The target is a two-component system response regulator from Nanchangia anserum.

Target sequence: MTQGDDVADTDYLDLLVYSEDSALREAVISAVGSRPGKGLPRARWTEAATAAGAQDKIHHGNFAAIVLDAETTKVSGMVLAKTLEQEEDTVPPVIMLVARPQDEWLARFSGAMTCVALPIDPRELQEAVAGAVA

Starting minibinder: DIDEAIEAFREALEILYSNKKFRPDAEELKDRAKEIISSSDKHHHSLSSAQDLVRLARFLTELTYEAQRR

Predicted structure:
């Protein structure tokens, strides 16, 4: 009789963002928002500031996609992606943030599924996340 | 500046070749570097090619360091 559609969305889209730049990590999270796309679960973010921390979290986690910053000053997201490809049994879909579009080939060589140019366009990043998890 | 990038790339490549795990990657990156260098020989402006080589050399150097720590 009552239409109590009290459906709690308990599923999350687990996502990781790697960058040494905390402002860039916040920008990624803000640009994707709580829902990366229609019909997708709410995003639940894990942040990593170091490549070792990112690899550890990816090894122990189960992320639907990971966003890596190619422009980090220590270990590039591209080097991290290549390292994951060689050392992990499974690597989540990789979205690579690049400053220069001409670096897309190197990002893809490193294992990136999708490249997103900096500065972040929220629509482009949302589309990249939605495409990676589809 | 392109000469500096070529020398940095050559040095990093030698280190990466010494690691059998990364030798196929080193071969592919060597081929890409040759393409970048060949392209710059056809242009009066090689700033973009120098930047590409510097980026590639940095990638190779970082990858080599990570490979040695494994």
């Amino acid at each position: 009789m009552t239409q109590g559609d009290d459906v709690a969305d308990t599923d999350y889209l687990d996502l990781l963002v790697y960058s040494e730049d905390s402002a860039l990590r916040e920008a990624v999270i803000s640009a994707v928002g709580s829902r990366p796309g229609k019909g997708l679960p709410r995003a639940r973010w894990t942040e990593a500031a170091t490549a070792a921390g990112a690899q550890d979290k990816i090894h122990h986690g189960n992320f639907a996609a990971i966003v890596l910053d190619a422009e980090t000053t220590k270990v590039s997201g591209m080097v991290l992606a290549k390292t994951l490809e060689q050392e992990e049994d499974t690597v989540p879909p990789v979205i690579m943030l690049v400053a220069r579009p001409q670096d897309e080939w190197l990002a893809r060589f490193s294992g990136a599924m999708t490249c997103v140019a900096l500065p972040i366009d929220p629509r482009e990043l949302q589309e990249a996340v939605a495409g990676a998890v589809a | 500046d392109i000469d500096e990038a070529i020398e940095a790339f050559r040095e990093a490549l030698e280190i990466l070749y010494s690691n059998k795990k990364f030798r196929p990657d080193a071969e592919e990156l060597k081929d890409r570097a040759k393409e970048i260098i060949s392209s710059s020989d056809k242009h009066h402006h090689s700033l973009s090619s120098a930047q590409d080589l510097v980026r590639l050399a940095r990638f190779l150097t970082e990858l080599t360091y990570e490979a040695q720590r494994r």

Every structure and binding effect described here is computed, not measured.

## Variant 1: F22N+R32F

Does F22N+R32F make this a weaker binder of the target?

Prediction: Yes, much weaker. In the starting design, the binder's second helix rests Phe22 against target Gln86 and Arg32 against target Trp105. The variant cannot be placed reliably on the target. Asparagine offers less packing surface than phenylalanine, and a rigid ring may fit poorly where flexible arginine lay, so either mutation could be responsible. The starting design remains the incumbent, the best so far.

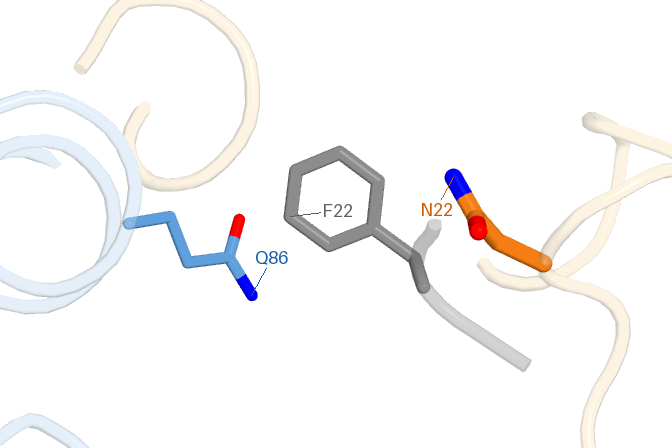
F22N overlaid on the incumbent's pose, with the old side chain in gray, the new one in orange and target Gln86 in blue. Dashes in these pictures mark polar contacts in a single prediction; the description keeps to bonds found in a majority of the models.

## Variant 2: F22E+E28D+R70M

Is F22E+E28D+R70M likely to harm binding?

Prediction: Yes, likely very harmful. Besides replacing the binder's Phe22 ring, this shortens Glu28, which lies against target Phe109. It also removes the terminal Arg70, which hydrogen-bonds to target Gln55 and forms a salt bridge with Glu87. Methionine has no charge to offer, but with no dependable model of the complex, the cause stays open.

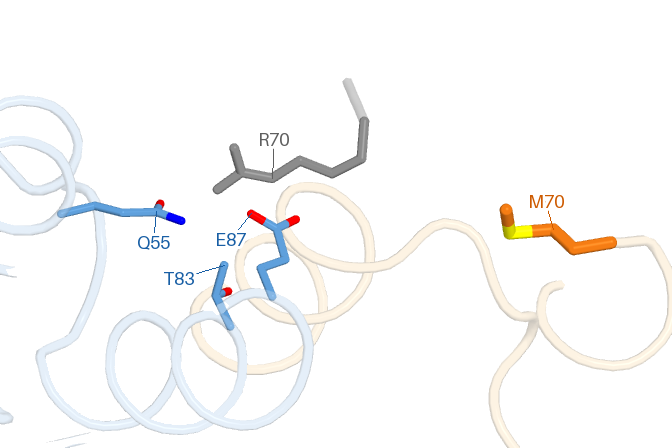
R70M superimposed on the incumbent's pose, near target Gln55, Thr83 and Glu87.

## Variant 3: F22S+E28V+R58S

Gain, loss or no change from F22S+E28V+R58S?

Prediction: A large loss, with no clear binding position. Arg58, on the binder's third helix, has no lasting target contact to give up. Suspicion falls more naturally on the small serine and branched valine, which may not reproduce the packing against target Gln86 and Phe109.

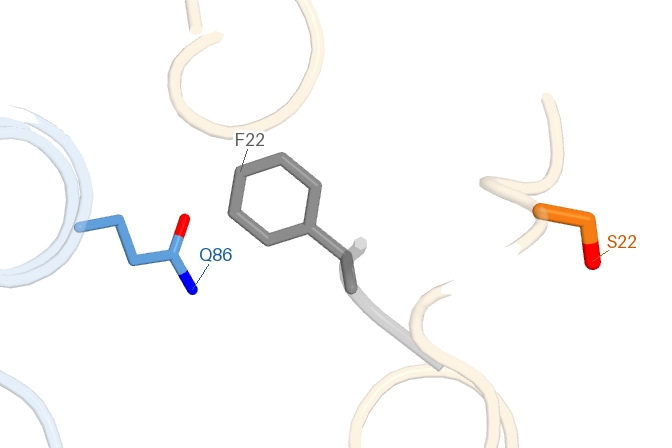
F22S beside target Gln86, laid onto the incumbent's pose.

## Variant 4: D25Y+E66L+R70A

Would D25Y+E66L+R70A weaken the binder?

Prediction: Not weaker, just about equivalent. Binder Tyr25 gives up aspartate's salt bridge to target Lys82, but packs against Lys82 and Phe109 and hydrogen-bonds to Gln86. Leu66 settles against target Lys82 and Thr83, whereas glutamate only grazed the surface. Binder Ala70 loses arginine's contacts.

Elsewhere, binder Arg69 pairs with target Glu87 and binder Arg58 bonds to the backbone of target Thr73, while binder Glu62 lets go of the target's Ser76 backbone. The trades appear to cancel, and the incumbent stays.

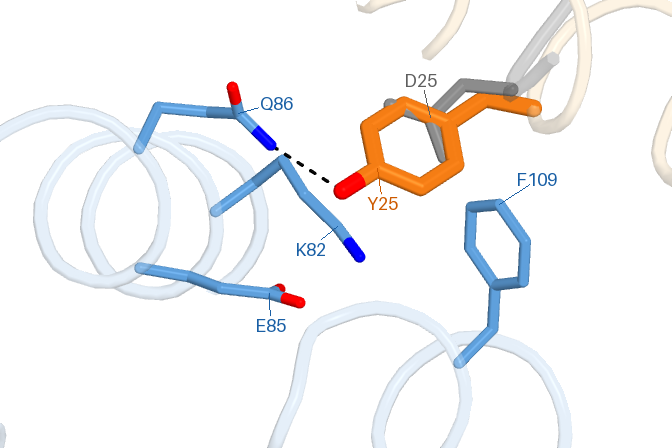
D25Y among target Lys82, Glu85, Gln86 and Phe109.

## Variant 5: F22H+D52E

Should we expect F22H+D52E to hurt binding?

Prediction: Yes, badly. Asp52, on the binder's third helix, forms a salt bridge with target Arg100 while sitting near the negative Asp103. Glutamate keeps the charge but extends it, possibly upsetting that balance. Histidine makes the binder's ring at 22 smaller and more polar. No convincing complex emerges, and the two effects cannot be separated.

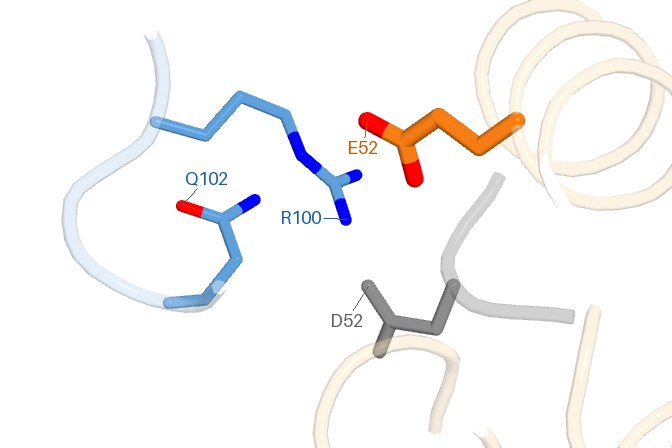
D52E overlaid on the incumbent's pose, with target Arg100 and Gln102.

## Variant 6: F22A+D25N+S48R

Does F22A+D25N+S48R bring a gain, a loss or no change?

Prediction: A large loss, and the binder's placement becomes uncertain. Alanine strips away its Phe22 ring, and asparagine neutralizes the partner of target Lys82. Binder Ser48 only brushes target Arg100, but an arginine there could bring two positive charges together. All three are plausible liabilities.

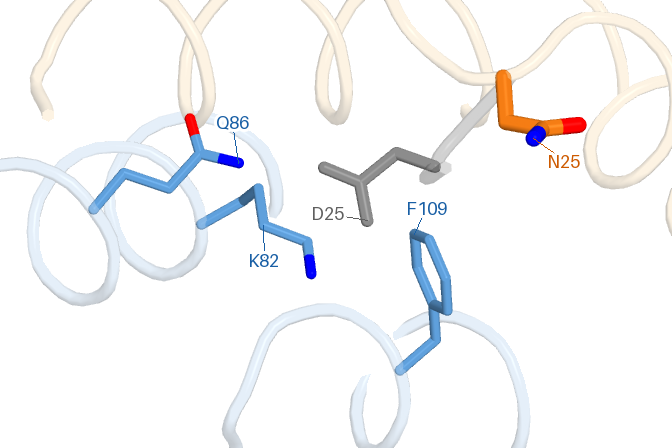
D25N set into the incumbent's pose beside target Lys82, Gln86 and Phe109.

## Variant 7: R32V+F59L

Might R32V+F59L make for a weaker binder?

Prediction: Yes, a far weaker one. Phe59, on the binder's third helix, sits in a hydrophobic patch formed by target Met78, Val79, Leu106 and Phe109. Leucine is also greasy but may underfill that space, and valine at binder position 32 may fall short of target Trp105. There is no trustworthy structure to check either idea against.

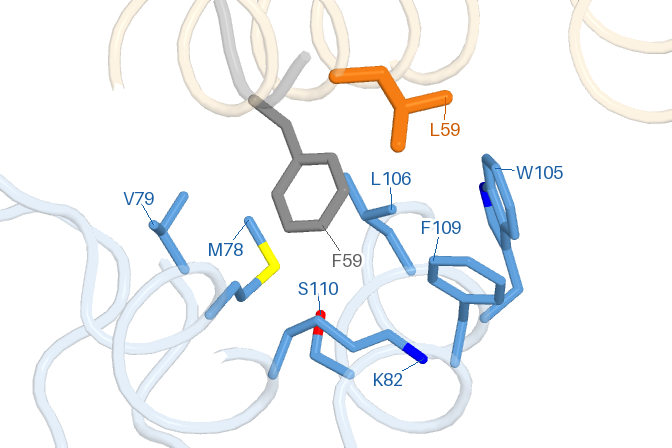
F59L on the incumbent's pose, with target residues including Met78, Val79, Leu106 and Phe109.

## Variant 8: R55E+R58H

Is R55E+R58H likely to be harmful?

Prediction: Yes, likely harmful. Binder Arg55 forms salt bridges with target Glu71 and Asp103 and hydrogen-bonds to the backbone of target Ala70. Reversing its charge presumably turns attraction into repulsion. That is an easier explanation than the loss of the binder's unengaged Arg58, although the mutations come together and the variant's contacts are unresolved.

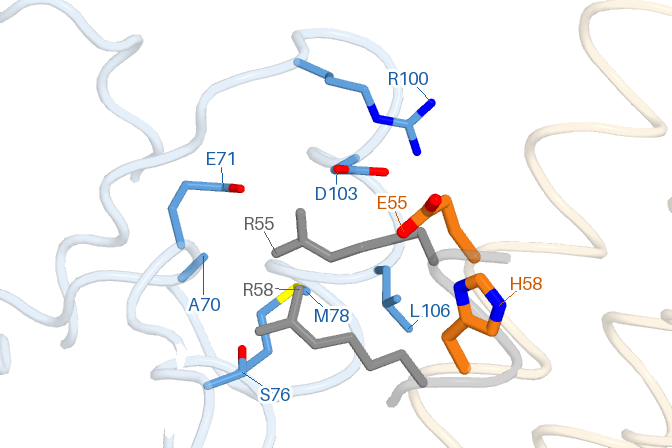
R55E+R58H with target residues including Ala70, Glu71 and Asp103.

## Variant 9: L29H+F59Y+E62H

Gain, loss or no change from L29H+F59Y+E62H?

Prediction: A large loss, without a well-defined complex. Binder Leu29 lies against target Trp105 and Phe109, so L29H and F59Y both bring polar groups to hydrophobic surfaces, where burying them may be costly. Histidine may also fail to replace the hydrogen bond from binder Glu62 to the target's Ser76 backbone.

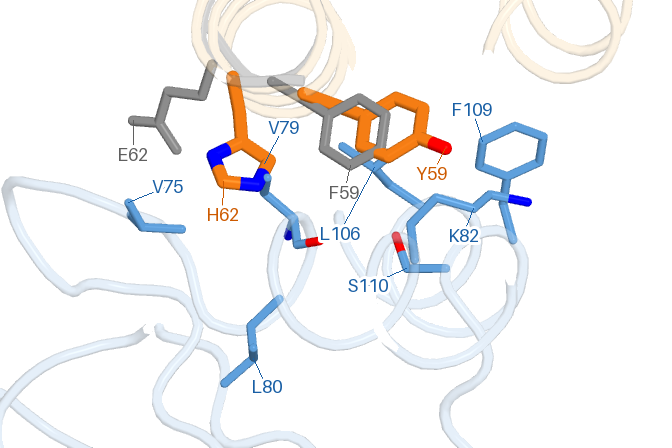
F59Y+E62H overlaid on the incumbent's pose, near target Val75, Val79, Leu106 and Phe109.

## Variant 10: L29F+D52E+F59I

Does L29F+D52E+F59I loosen the binder's hold?

Prediction: Yes, greatly. Binder positions 29 and 59 stay hydrophobic, yet the variant finds no reliable fit. Both original side chains touch target Phe109, and enlarging one while shrinking the other may spoil their combined shape. D52E, facing target Arg100, could contribute too.

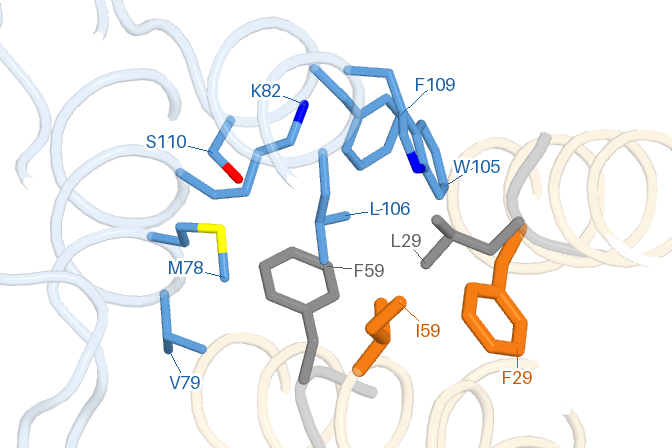
L29F+F59I laid onto the incumbent's pose, near target Met78, Trp105, Leu106 and Phe109.

## Variant 11: E28Q+L63Y

Is E28Q+L63Y likely to damage binding?

Prediction: No, likely very beneficial. Gln28, on the binder's second helix, still touches target Phe109, and Tyr63, on the third, still lies against target Lys82. Removing a charge beside an aromatic ring may help, as may giving lysine's long side chain a broad ring to rest on.

The contacts alone do not explain so large a gain: binder Arg55 even loses its bridge to target Glu71, and binder Leu56 its contact with target Trp105. Both mutations carry forward in the new incumbent.

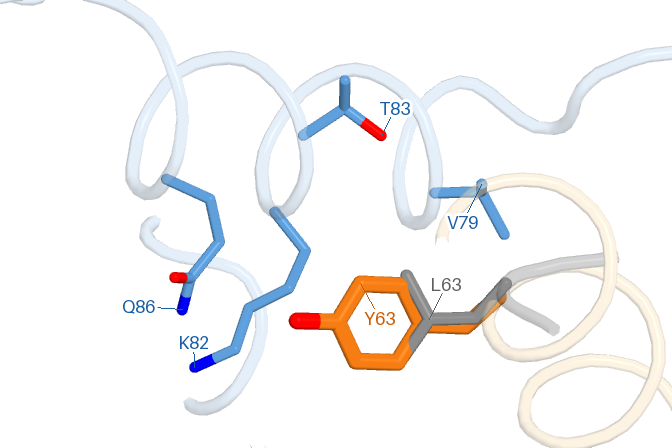
L63Y with target Val79, Lys82, Thr83 and Gln86.

## Variant 12: R10I+K21P

Is R10I+K21P a gain, a loss or neither?

Prediction: A large loss, with no settled binding position. Arg10, on the binder's first helix, makes no regular target contact, and Lys21, on the second, only skims target Gln86. The damage may be to the binder's own fold, since proline lacks the backbone hydrogen-bond donor a helix normally uses.

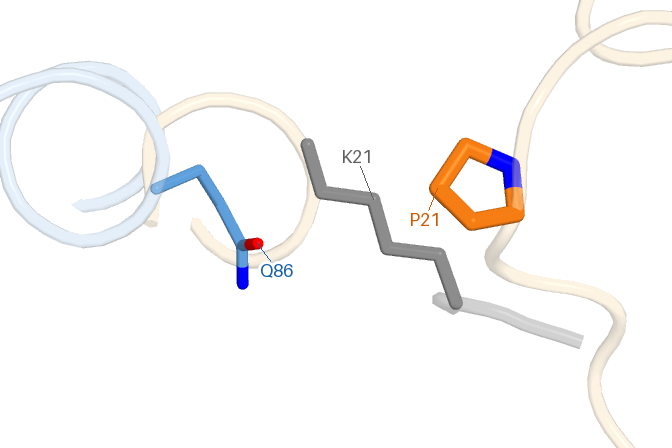
K21P superimposed on the incumbent's pose near target Gln86.

## Variant 13: D52S+E66D

Would D52S+E66D leave us with a weaker binder?

Prediction: Yes, weaker. Binder Ser52 holds target Arg100 with a hydrogen bond in place of a salt bridge, and Asp66 trades packing against target Val79 for a hydrogen bond to Thr83. New bonds link binder Ser48 to target Arg100 and Gln102, and binder Gln51 to Arg100.

However, binder Phe22 and Asp25 lose contacts with target Gln86, and Asp25 stops packing against target Lys82. The added hydrogen bonds apparently do not cover the losses.

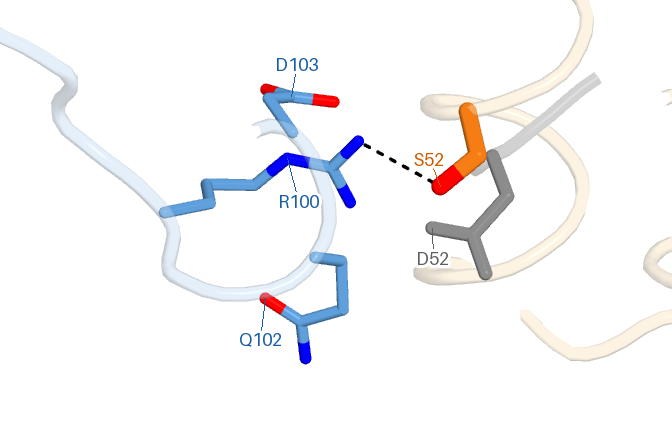
D52S facing target Arg100, Gln102 and Asp103.

## Variant 14: R32A+D52E+E62D

Is binding likely to suffer from R32A+D52E+E62D?

Prediction: Yes, severely. Alanine removes most of the binder side chain that lay against target Trp105. The other mutations preserve charge but alter reach, lengthening the partner of target Arg100 and shortening that of the target's Ser76 backbone. Such bonds are sensitive to distance, though the model is too uncertain to show which ones break.

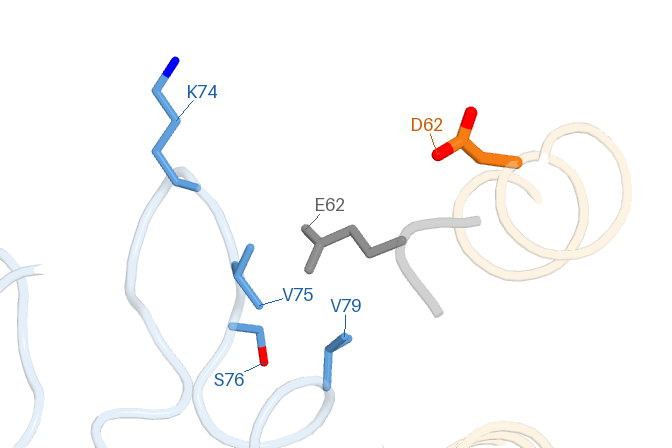
E62D on the incumbent's pose, with target Lys74, Val75, Ser76 and Val79.

## Variant 15: F22A+L29Q+E62Q

Gain, loss or no change from F22A+L29Q+E62Q?

Prediction: A large loss, and no credible docking. The binder loses its ring beside target Gln86, its leucine against target Trp105 and Phe109, and its charge near the target's Ser76 backbone. Glutamine can still hydrogen-bond, but is probably a poor substitute for leucine on an aromatic surface.

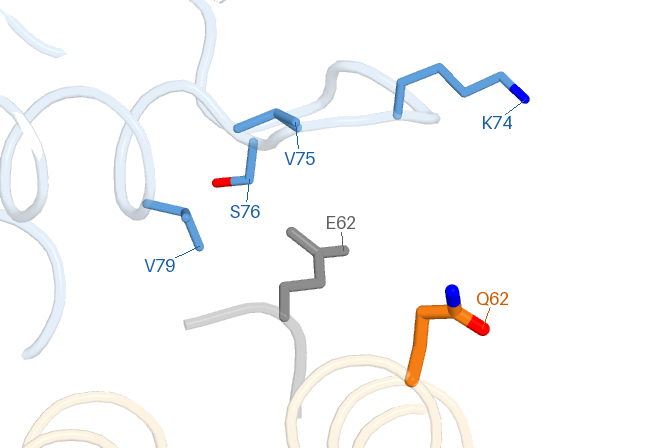
E62Q overlaid on the incumbent's pose beside target Lys74, Val75, Ser76 and Val79.

## Variant 16: L13Y+S48E

Does L13Y+S48E make the binder weaker?

Prediction: Not weaker; stronger, in fact. Position 13, on the binder's first helix, has no persistent target contact before or after. Glu48, on the third helix, lightly touches target Gln102 as well as the Arg100 that serine brushed. An acid near that arginine may be favorable, but binder Arg55 also loses its bridge to target Asp103, and the contacts offer no clear explanation. This variant becomes the incumbent.

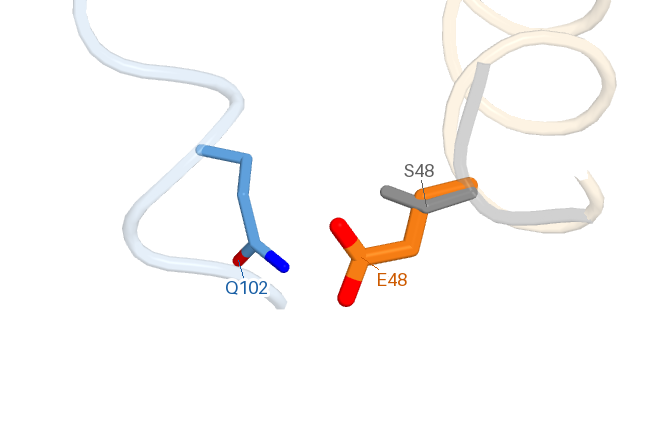
S48E next to target Gln102.

## Variant 17: F22Y+D31R+R70Q

Is F22Y+D31R+R70Q likely to harm binding?

Prediction: No, likely beneficial. Binder Tyr22 keeps a ring against target Gln86 and adds a hydrogen bond to Glu87. Binder Gln70 gives up the salt bridge to Glu87 but still packs there, keeps the bond to target Gln55 and picks up Thr83. Binder position 31 stays out of steady contact.

Elsewhere, binder Lys21 and Arg55 gain salt bridges to target Glu87 and Glu71, respectively, and binder Gln28 reaches target Trp105. Tyrosine's added hydroxyl is an appealing explanation, but no mutation is tested alone. All three join the incumbent.

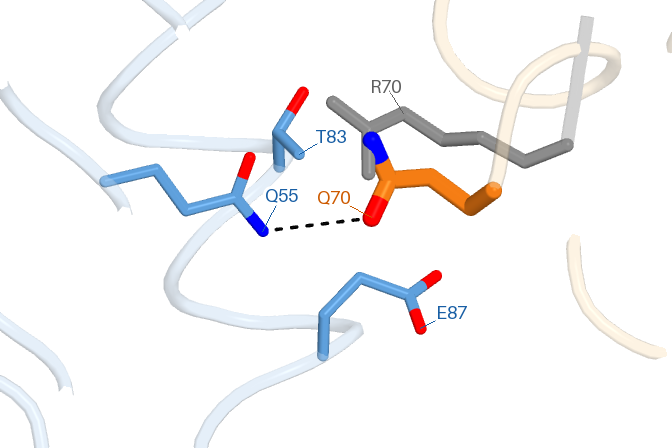
R70Q with target Gln55, Thr83 and Glu87.

## Variant 18: R32L+D52W

What comes of R32L+D52W: gain, loss or no change?

Prediction: A large loss, leaving the bound arrangement in doubt. Tryptophan puts a bulky neutral ring where binder Asp52 paired with target Arg100, probably a poor match for that charged spot. Leucine may also cover target Trp105 less well than the binder's longer Arg32.

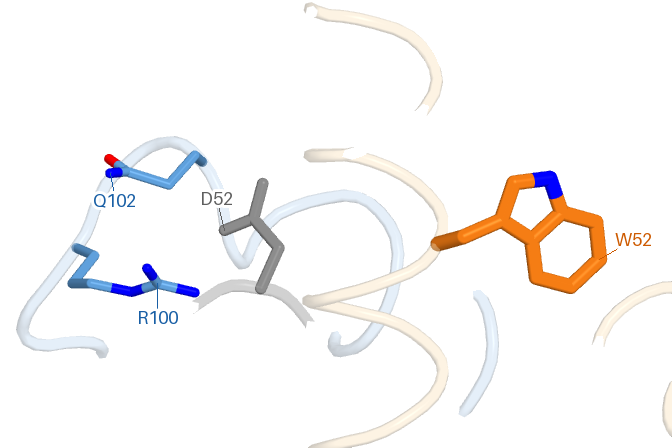
D52W laid onto the incumbent's pose near target Arg100 and Gln102.

## Variant 19: D25E+D52Y+Q70E

Might D25E+D52Y+Q70E weaken binding?

Prediction: Yes, by a lot. Binder Glu25 preserves aspartate's contacts, so the other mutations look more suspect. Tyr52 loses the salt bridge to target Arg100 and makes only glancing contacts. Glu70 loses the bond to target Gln55 and puts a negative charge near Glu87. That target glutamate also loses its bonds to binder Lys21 and Tyr22, while binder Gln28 slips off target Trp105. The incumbent stays.

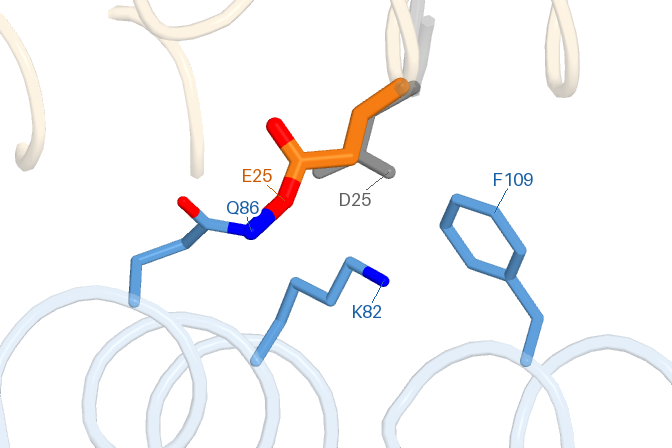
D25E among target Lys82, Gln86 and Phe109.

## What this target wants

The best design is variant 17, which carries L13Y+F22Y+E28Q+D31R+S48E+L63Y+R70Q. It is predicted to bind far better than the start, with a confidently modelled interface.

Final sequence: DIDEAIEAFREAYEILYSNKKYRPDAEQLKRRAKEIISSSDKHHHSLESAQDLVRLARFLTEYTYEAQRQ

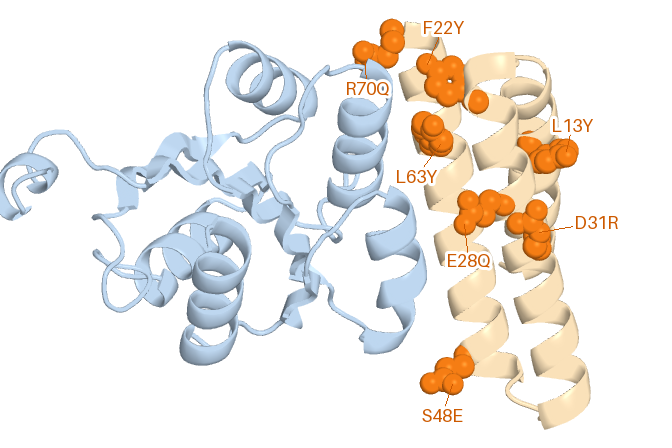
The whole final complex, with the target in pale blue, the binder in pale orange and side chains that differ from the start as orange spheres.

The predictions favor a binder whose second and third helices cover the target's hydrophobic surface at Met78, Val79, Trp105, Leu106 and Phe109. Binder Phe59, Leu29 and Leu56 form that center, flanked by neutral Gln28 and long Arg32, with Tyr63 against target Val79 and Lys82.

Around the center, they favor matched charges: binder Asp25 with target Lys82, Asp52 with target Arg100, and Arg55 with target Glu71 and Asp103. Binder Glu62 and Glu48 hydrogen-bond to the target's Ser76 backbone and Gln102, respectively. Near target Gln86 and Glu87, the preferred binder set is an aromatic Tyr22, a positive Lys21 and a neutral, polar Gln70.

Because mutations always come in groups, the warnings are inferences. The predictions argue against small or non-aromatic residues, or histidine, at binder position 22, and against replacing Leu29, Arg32, Asp52, Phe59 or Glu62, even with similar side chains. They also discourage proline at 21, and acids at 55 or 70, where the target is already negative.